The target is an SH3b domain-containing protein from Streptococcus.

Target sequence: MENHEAPFFPEDATFTVGDSPINVRRAPSLDSEIVAVYQPGEKVHYDSKGSNDGYRWISYVGDSGNRNYLAIGQTDEAGNRIDLWGQLS

Starting binder: MSEAEERRSLEERMLALARKLARKYPGLRKSVEEVFRELREQMRRDPEFFRELREAMEGMAKRAKKGLSFHELKAALFAYRLWLKAYRARKRAQ

Here is the predicted structure of the unmutated complex.
């Protein structure tokens, strides 16, 4: 497996953006294209989560049929999330 | 270009990048300035660090051009601090 294809696991939940905007990306990487931006207070319904490159990522399939990714917090080296840039519900 | 010229060029680019990031996110100005300064100081003390630093800064510049959010930048700065700490520990163990 390539290093940038970290496993993602099912999780059906909602993330609400906190006080700062969150970028929506095509892949779970800060090197990936930004395709949209969620503003504070906006809700993102997602169906999977993973960790990659020091971030916790959530993902969902957008209206175009492409999978979108958002970083929602930092992780430690073991992949545990150590902060959260909004709220989970 | 000589090694000395290459290091000066990287330092100039790092200063320019730090100013751009600090202007975009004033709440992170001190952290940006401190982290970038420590990285430059490590390069001056350890020429082997230059290649790693150049690659990291080239990557950050590309990310900044594409767009970094406040949170993404803050997390990246934290990661650079950890990277520098780990690098120093490895050099001591040699």
């Amino acid at each position: 497996m390539e290093n940038h294809e970290a496993p993602f696991f099912p999780e059906d939940a909602t993330f609400t953006v906190g006080d700062s905007p969150i970028n929506v990306r095509r892949a779970p990487s800060l090197d990936s294209e930004i395709v949209a931006v969620y503003q504070p207070g906006e809700k993102v319904h997602y169906d999977s989560k993973g960790s990659n490159d020091g971030y916790r990522w959530i993902s969902y399939v957008g209206d175009s049929g492409n999978r979108n990714y958002l970083a929602i917090g930092q992780t430690d080296e073991a992949g545990n999330r150590i902060d959260l840039w909004g709220q989970l519900s | 270009m000589s090694e000395a010229e290459e290091r000066r060029s990287l330092e100039e680019r790092m200063l320019a990048l730090a100013r751009k990031l600090a202007r975009k996110y004033p709440g992170l100005r001190k952290s940006v300035e401190e982290v970038f300064r420590e990285l430059r100081e490590q390069m001056r003390r350890d020429p082997e660090f230059f290649r790693e630093l150049r690659e990291a800064m080239e990557g950050m510049a590309k990310r900044a051009k594409k767009g970094l959010s406040f949170h993404e930048l803050k997390a990246a700065l934290f990661a650079y601090r950890l990277w520098l700490k780990a690098y120093r520990a490895r050099k001591r163990a040699q």

Every structure and binding outcome described here comes from a computational model and has not been measured.

## Step 1: L68N and H71W

Q: What do L68N, in the loop before the binder's helix 4, and H71W, on that helix, do to the starting design?

A: The pair ranks far lower. Originally, L68 grazes the target's N23 and L30, while H71 rests against its S20 and W85. With the swaps, the model cannot place the binder confidently. Tryptophan may be too bulky here, but the loop change could also be responsible. The starting design remains the template, the best design so far, on which each step builds.

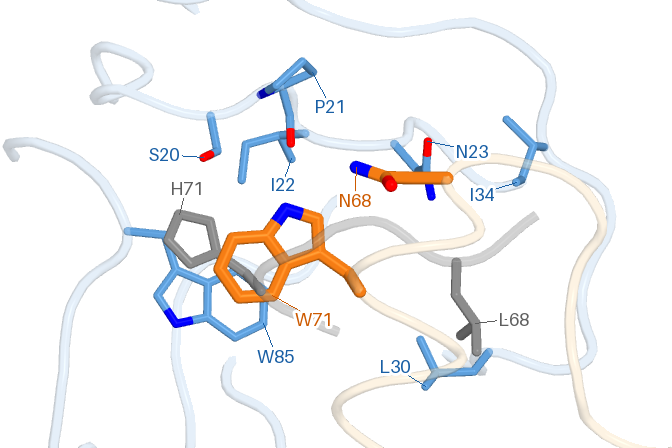
L68N and H71W overlaid on the earlier pose near target S20, N23, L30 and W85, with old side chains gray, new ones orange and target residues blue. The close-ups each come from a single predicted structure, whose polar contacts are dashed; the description keeps to bonds found in a majority of the models.

## Step 2: E72R and A75H

Q: How does the binder fare with E72R and A75H, both on helix 4?

A: The swaps are predicted to be highly damaging. In the template, E72 forms a salt bridge with the target's R25, hydrogen-bonds to N23, packs against L30 and W85, and makes a backbone hydrogen bond with Y55. A75 nestles against target Y55 and Q74. The variant has no reliable pose, perhaps because arginine repels R25 or histidine overfills alanine's space.

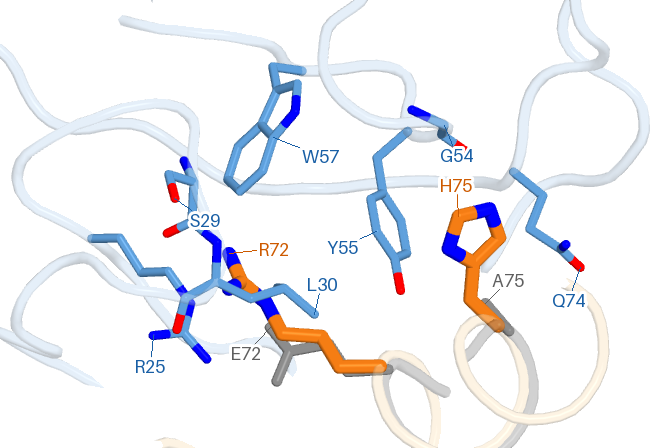
E72R and A75H overlaid on the earlier pose near target R25, L30, Y55 and Q74.

## Step 3: S69V and E72T

Q: What about S69V in the loop, together with E72T?

A: This variant is far inferior by the score. S69 only skims the target's P21 and N23, whereas E72 is closely engaged, and with both replaced the binding position becomes uncertain. Threonine is short and uncharged, so losing the salt bridge to target R25 is a plausible cause, though valine may contribute.

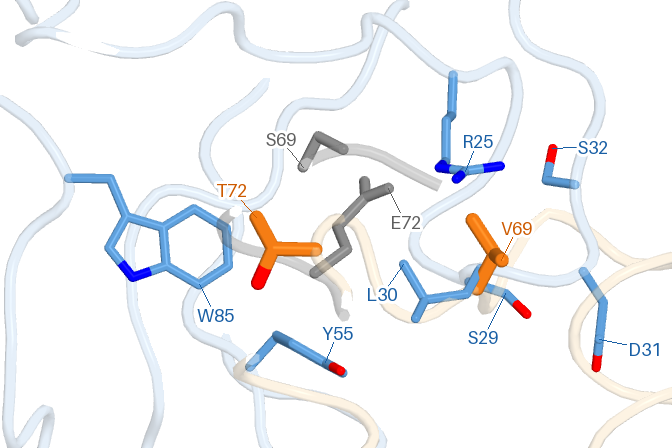
S69V and E72T overlaid on the earlier pose near target R25, L30, Y55 and W85.

## Step 4: L68E

Q: What happens when the loop takes L68E alone?

A: The swap is expected to reduce affinity sharply. Leucine's light contact with target N23 and L30 hardly explains why the model now finds no convincing pose. Both polar replacements tried here accompany that result, so leucine's hydrophobic side chain may help hold the loop in shape.

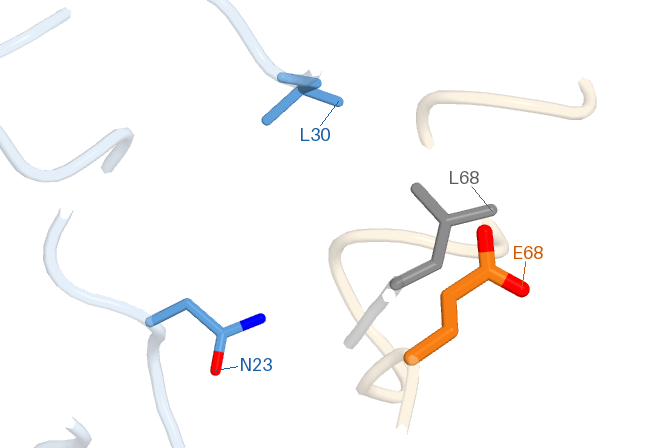
L68E with target N23 and L30.

## Step 5: H71N and A75G

Q: How do two smaller side chains on helix 4, H71N and A75G, compare with the template?

A: They rank much lower, and the predicted complex is no longer dependable. Asparagine offers less surface than histidine to the target's S20 and W85. Glycine removes the methyl group that meets target Y55 and Q74, and it tends to destabilize helices. Either could matter.

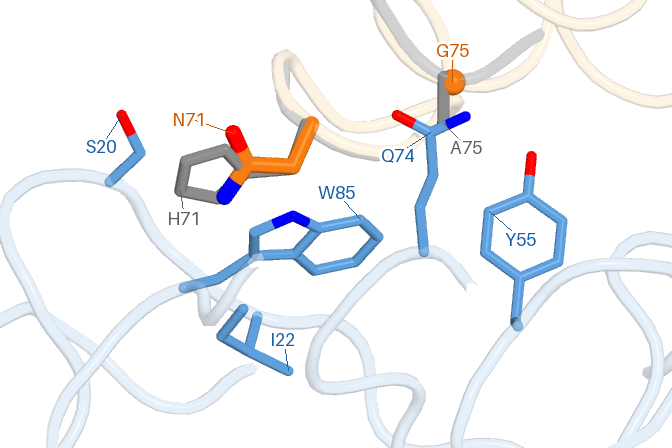
H71N and A75G overlaid on the earlier pose near target S20, Y55, Q74 and W85.

## Step 6: A76E

Q: What does A76E, further along helix 4, do?

A: It is predicted to boost binding greatly. Alanine only brushes the target's Y55, but glutamate hydrogen-bonds to it and also packs against target L30. The longer side chain seems to serve twice, offering a carbon stem for packing and a carboxylate tip as a hydrogen-bond acceptor. A76E joins the template.

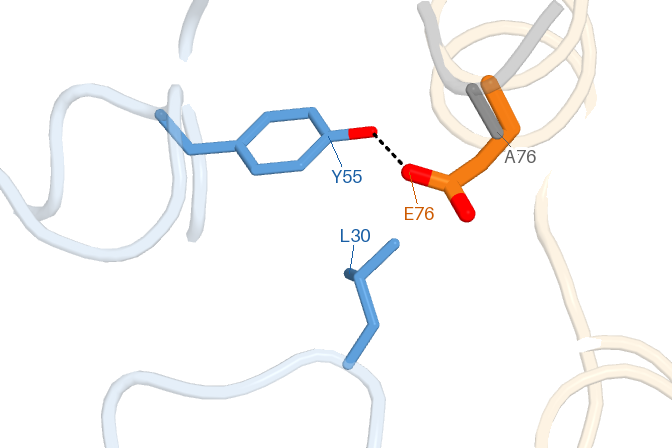
A76E with target L30 and Y55.

## Step 7: F70L and E72Q

Q: How does the updated template respond to F70L and E72Q on helix 4?

A: The pair is predicted to diminish binding severely, and no trustworthy pose emerges. F70 makes only glancing contact with the target's S20. Glutamine keeps the length of E72 but lacks the charge that pairs with target R25. That suggests the charge matters, although the effect of F70L cannot be separated out.

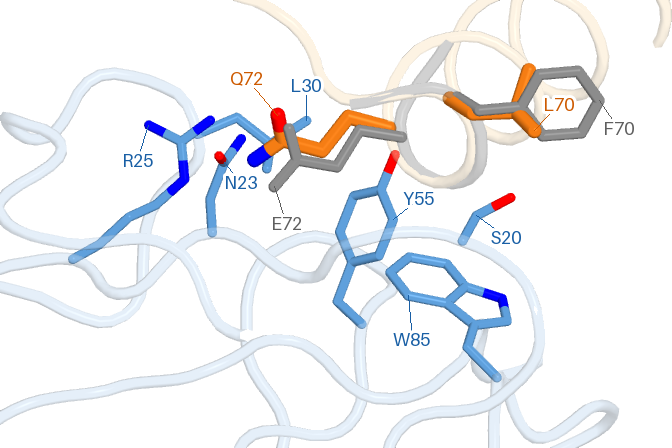
F70L and E72Q overlaid on the earlier pose near target S20, N23, R25 and W85.

## Step 8: F78R

Q: What is the effect of F78R on helix 4?

A: It is predicted to be tolerated, ranking about level with the template. Phenylalanine now only grazes the target's Q74, and arginine lightly touches Q74 and I82. Such different side chains performing alike suggests a position at the rim of the interface. The template keeps F78.

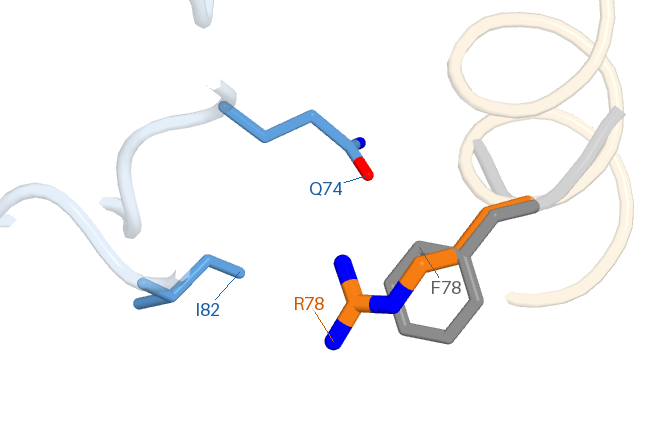
F78R with target Q74 and I82.

## Step 9: H71N and A75G with E76 present

Q: How do H71N and A75G fare now that the template carries A76E?

A: They are again far inferior by the score. The template's H71 still lies against target S20 and W85, and the variant again cannot be positioned with confidence. Whatever E76 adds, it appears unable to make up for trimming these two side chains.

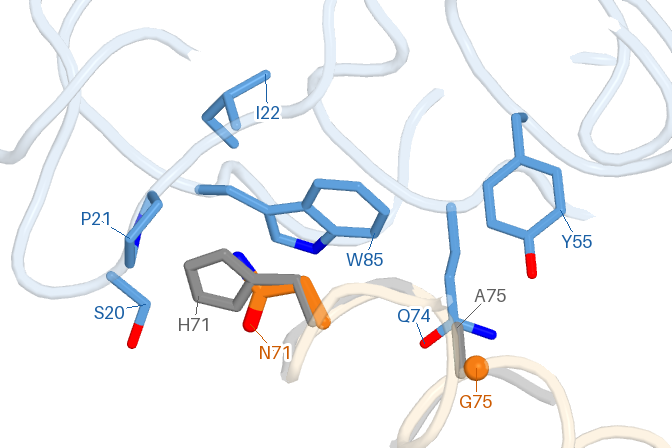
H71N and A75G overlaid on the earlier pose near target S20, P21, Y55, Q74 and W85.

## Step 10: R63V and G67T

Q: What follows from R63V on helix 3 and G67T in the adjoining loop?

A: Together they are expected to reduce affinity substantially. R63 packs against the target's L30 and forms a salt bridge with D31, while valine makes no lasting contact. T67 keeps glycine's backbone hydrogen bond to target R25 and adds packing against I34. The binder's K66 also gains a salt bridge to D31, and its L68 settles against L30.

These additions evidently fall short. Losing the arginine may be the cost, or a branched threonine may strain a loop that suits glycine.

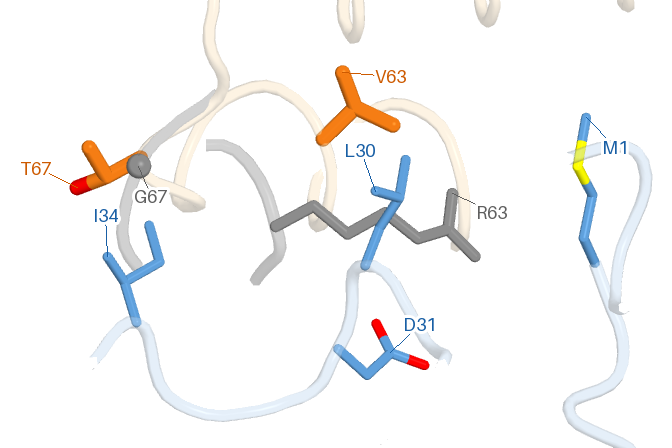
R63V and G67T with target L30, D31 and I34.

## Step 11: R63F and E72R

Q: Where does the combination of R63F and E72R rank?

A: It ranks far lower, with the binder's placement left in doubt. The template has two complementary charge pairs, binder R63 with target D31 and binder E72 with target R25. Phenylalanine cannot form the first, and arginine would set like charges together at the second. Both probably hurt, in unknown proportions.

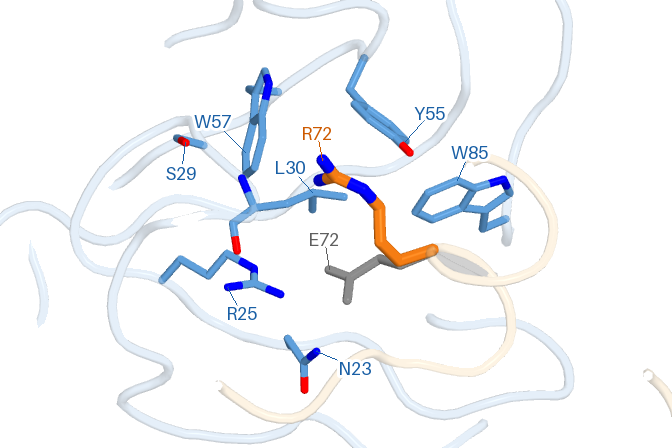
E72R overlaid on the earlier pose near target N23, R25, L30 and W85.

## Step 12: F70P and H71N

Q: What do F70P and H71N do at the start of helix 4?

A: They are inferior by the score, though by less than the earlier losses. Proline gives up F70's faint contact with target S20. N71 still packs against target W85 but lacks histidine's contact with S20, which may account for some of the drop.

Since a pose survives here, H71N does not always abolish it. That casts suspicion on A75G in steps 5 and 9, without isolating it.

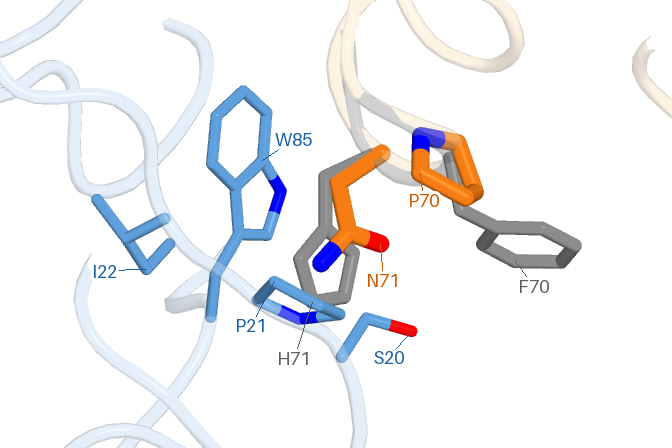
F70P and H71N with target S20, P21 and W85.

## Step 13: F78Y

Q: Does adding a hydroxyl group through F78Y change anything?

A: The swap is predicted to be roughly neutral. Tyrosine skims the target's Q74 just as phenylalanine does, and its hydroxyl picks up no hydrogen bond to the target. This fits the rim position inferred from F78R, and F78 stays.

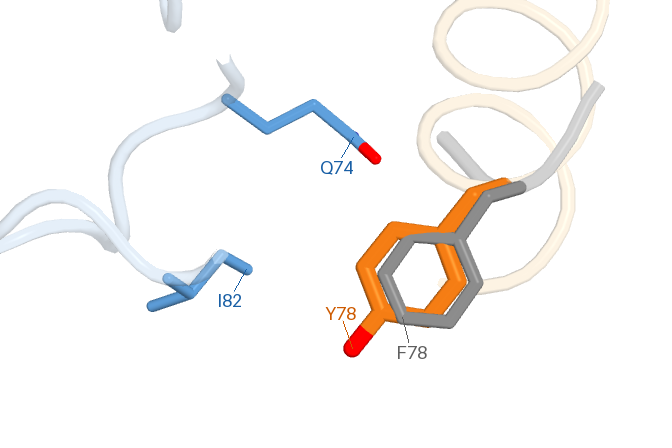
F78Y with target Q74 and I82.

## Step 14: F70E and H71K

Q: How does helix 4 take the charged pair F70E and H71K?

A: The pair is predicted to be very damaging. K71 retains the packing against target S20 and W85 and even adds a salt bridge to D19, while E70 loses phenylalanine's slight touch on S20. These contacts do not explain so large a drop. F70 might support the binder's own fold, or flexible lysine might fit less well than a ring.

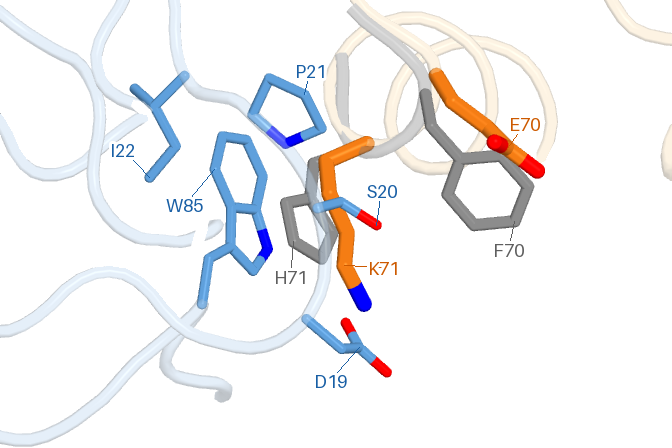
F70E and H71K with target D19, S20 and W85.

## Step 15: E76R

Q: What comes of reversing a charge on helix 4 with E76R?

A: It ranks far lower. Glutamate's packing against target L30 and hydrogen bond to Y55 disappear. Arginine instead engages target D53 through a salt bridge and a hydrogen bond to its backbone. Elsewhere in the binder, R63 also pairs with D53, E72 regains a backbone hydrogen bond with Y55, and H71 loses contact with S20.

New salt bridges clearly do not guarantee a better rank. As alanine also ranks well below glutamate here, the contacts with L30 and Y55 appear to be the valuable ones.

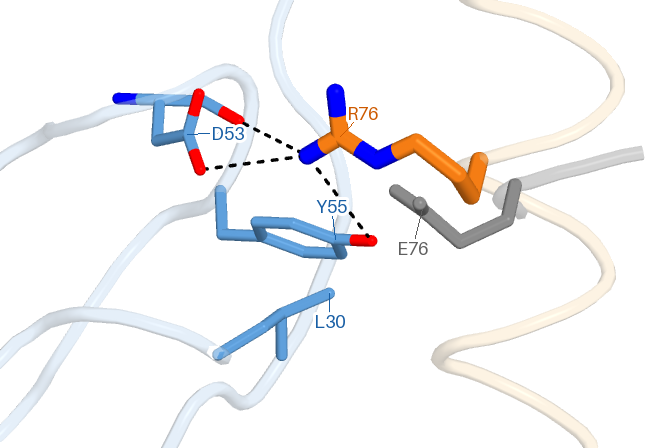
E76R with target L30, D53 and Y55.

## Step 16: G59K and K62R

Q: What is the result of G59K and K62R on helix 3?

A: The pair is expected to enhance affinity, though less than A76E. The contacts offer no explanation: position 59 grazes the target's D31 before and after, and neither residue at 62 touches the target consistently. Replacing glycine may steady the helix, and extra positive charge may suit nearby D31. Neither swap can be credited alone, and both enter the template.

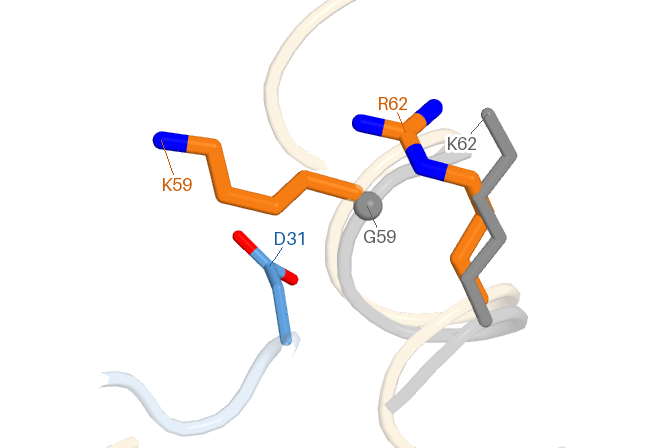
G59K and K62R with target D31.

## Step 17: E72Q and E76D

Q: How do two chemically conservative swaps, E72Q and E76D, fare?

A: They are predicted to diminish binding drastically, leaving no credible pose. Glutamine removes the charge facing the target's R25. Aspartate keeps the charge at 76 but is one carbon shorter, and may not reach target L30 and Y55 as glutamate does. Either loss could be responsible, and the template stands.

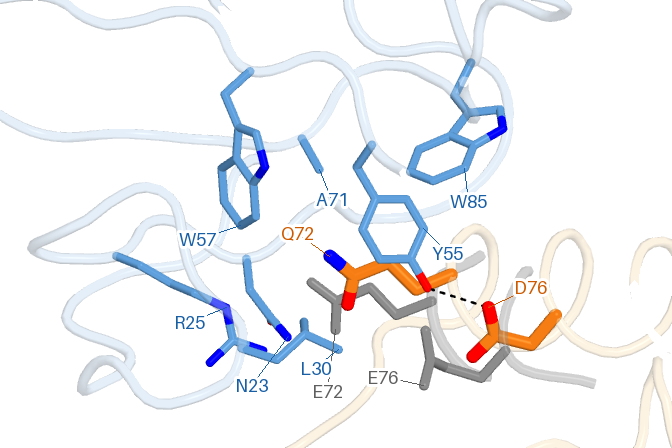
E72Q and E76D overlaid on the earlier pose near target N23, R25, L30 and Y55.

## What this target wants

The best design carries A76E, G59K and K62R. It ranks far higher than the starting binder, and its interface is predicted with confidence.

Final binder: MSEAEERRSLEERMLALARKLARKYPGLRKSVEEVFRELREQMRRDPEFFRELREAMEKMARRAKKGLSFHELKAELFAYRLWLKAYRARKRAQ

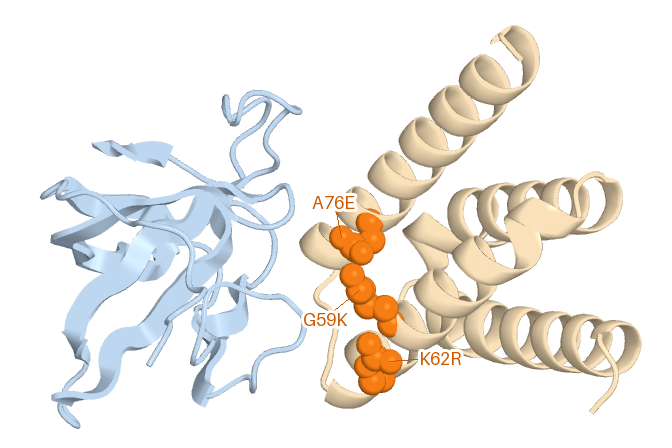
The final complex, with the target pale blue, the binder pale orange and the side chains changed from the start shown as orange spheres.

The predictions favor two glutamates on the binder's helix 4. E72 pairs with the target's R25, hydrogen-bonds to N23 and packs against L30 and W85. Every variant replacing it loses a reliable pose, although each carries a second swap. E76 reaches target L30 and Y55, and it is the one swap shown to bring a large predicted gain by itself.

Around them, the predictions favor keeping histidine at 71 against target S20 and W85, and a small alanine at 75 against Y55 and Q74. On helix 3, basic residues suit the area around target D31: R63 forms the salt bridge, K66 packs against it, and K59 and R62 help as a pair. The loop does best with G67, whose backbone hydrogen-bonds to target R25, and a hydrophobic L68. Position 78 accepts phenylalanine, tyrosine or arginine about equally.

The predictions argue against neutralizing or reversing the charge at 72, putting arginine at 76, or trading established packing for new salt bridges. They also discourage treating lightly touching residues as free to change, since L68E alone is heavily penalized and every variant that replaces F70 ranks lower.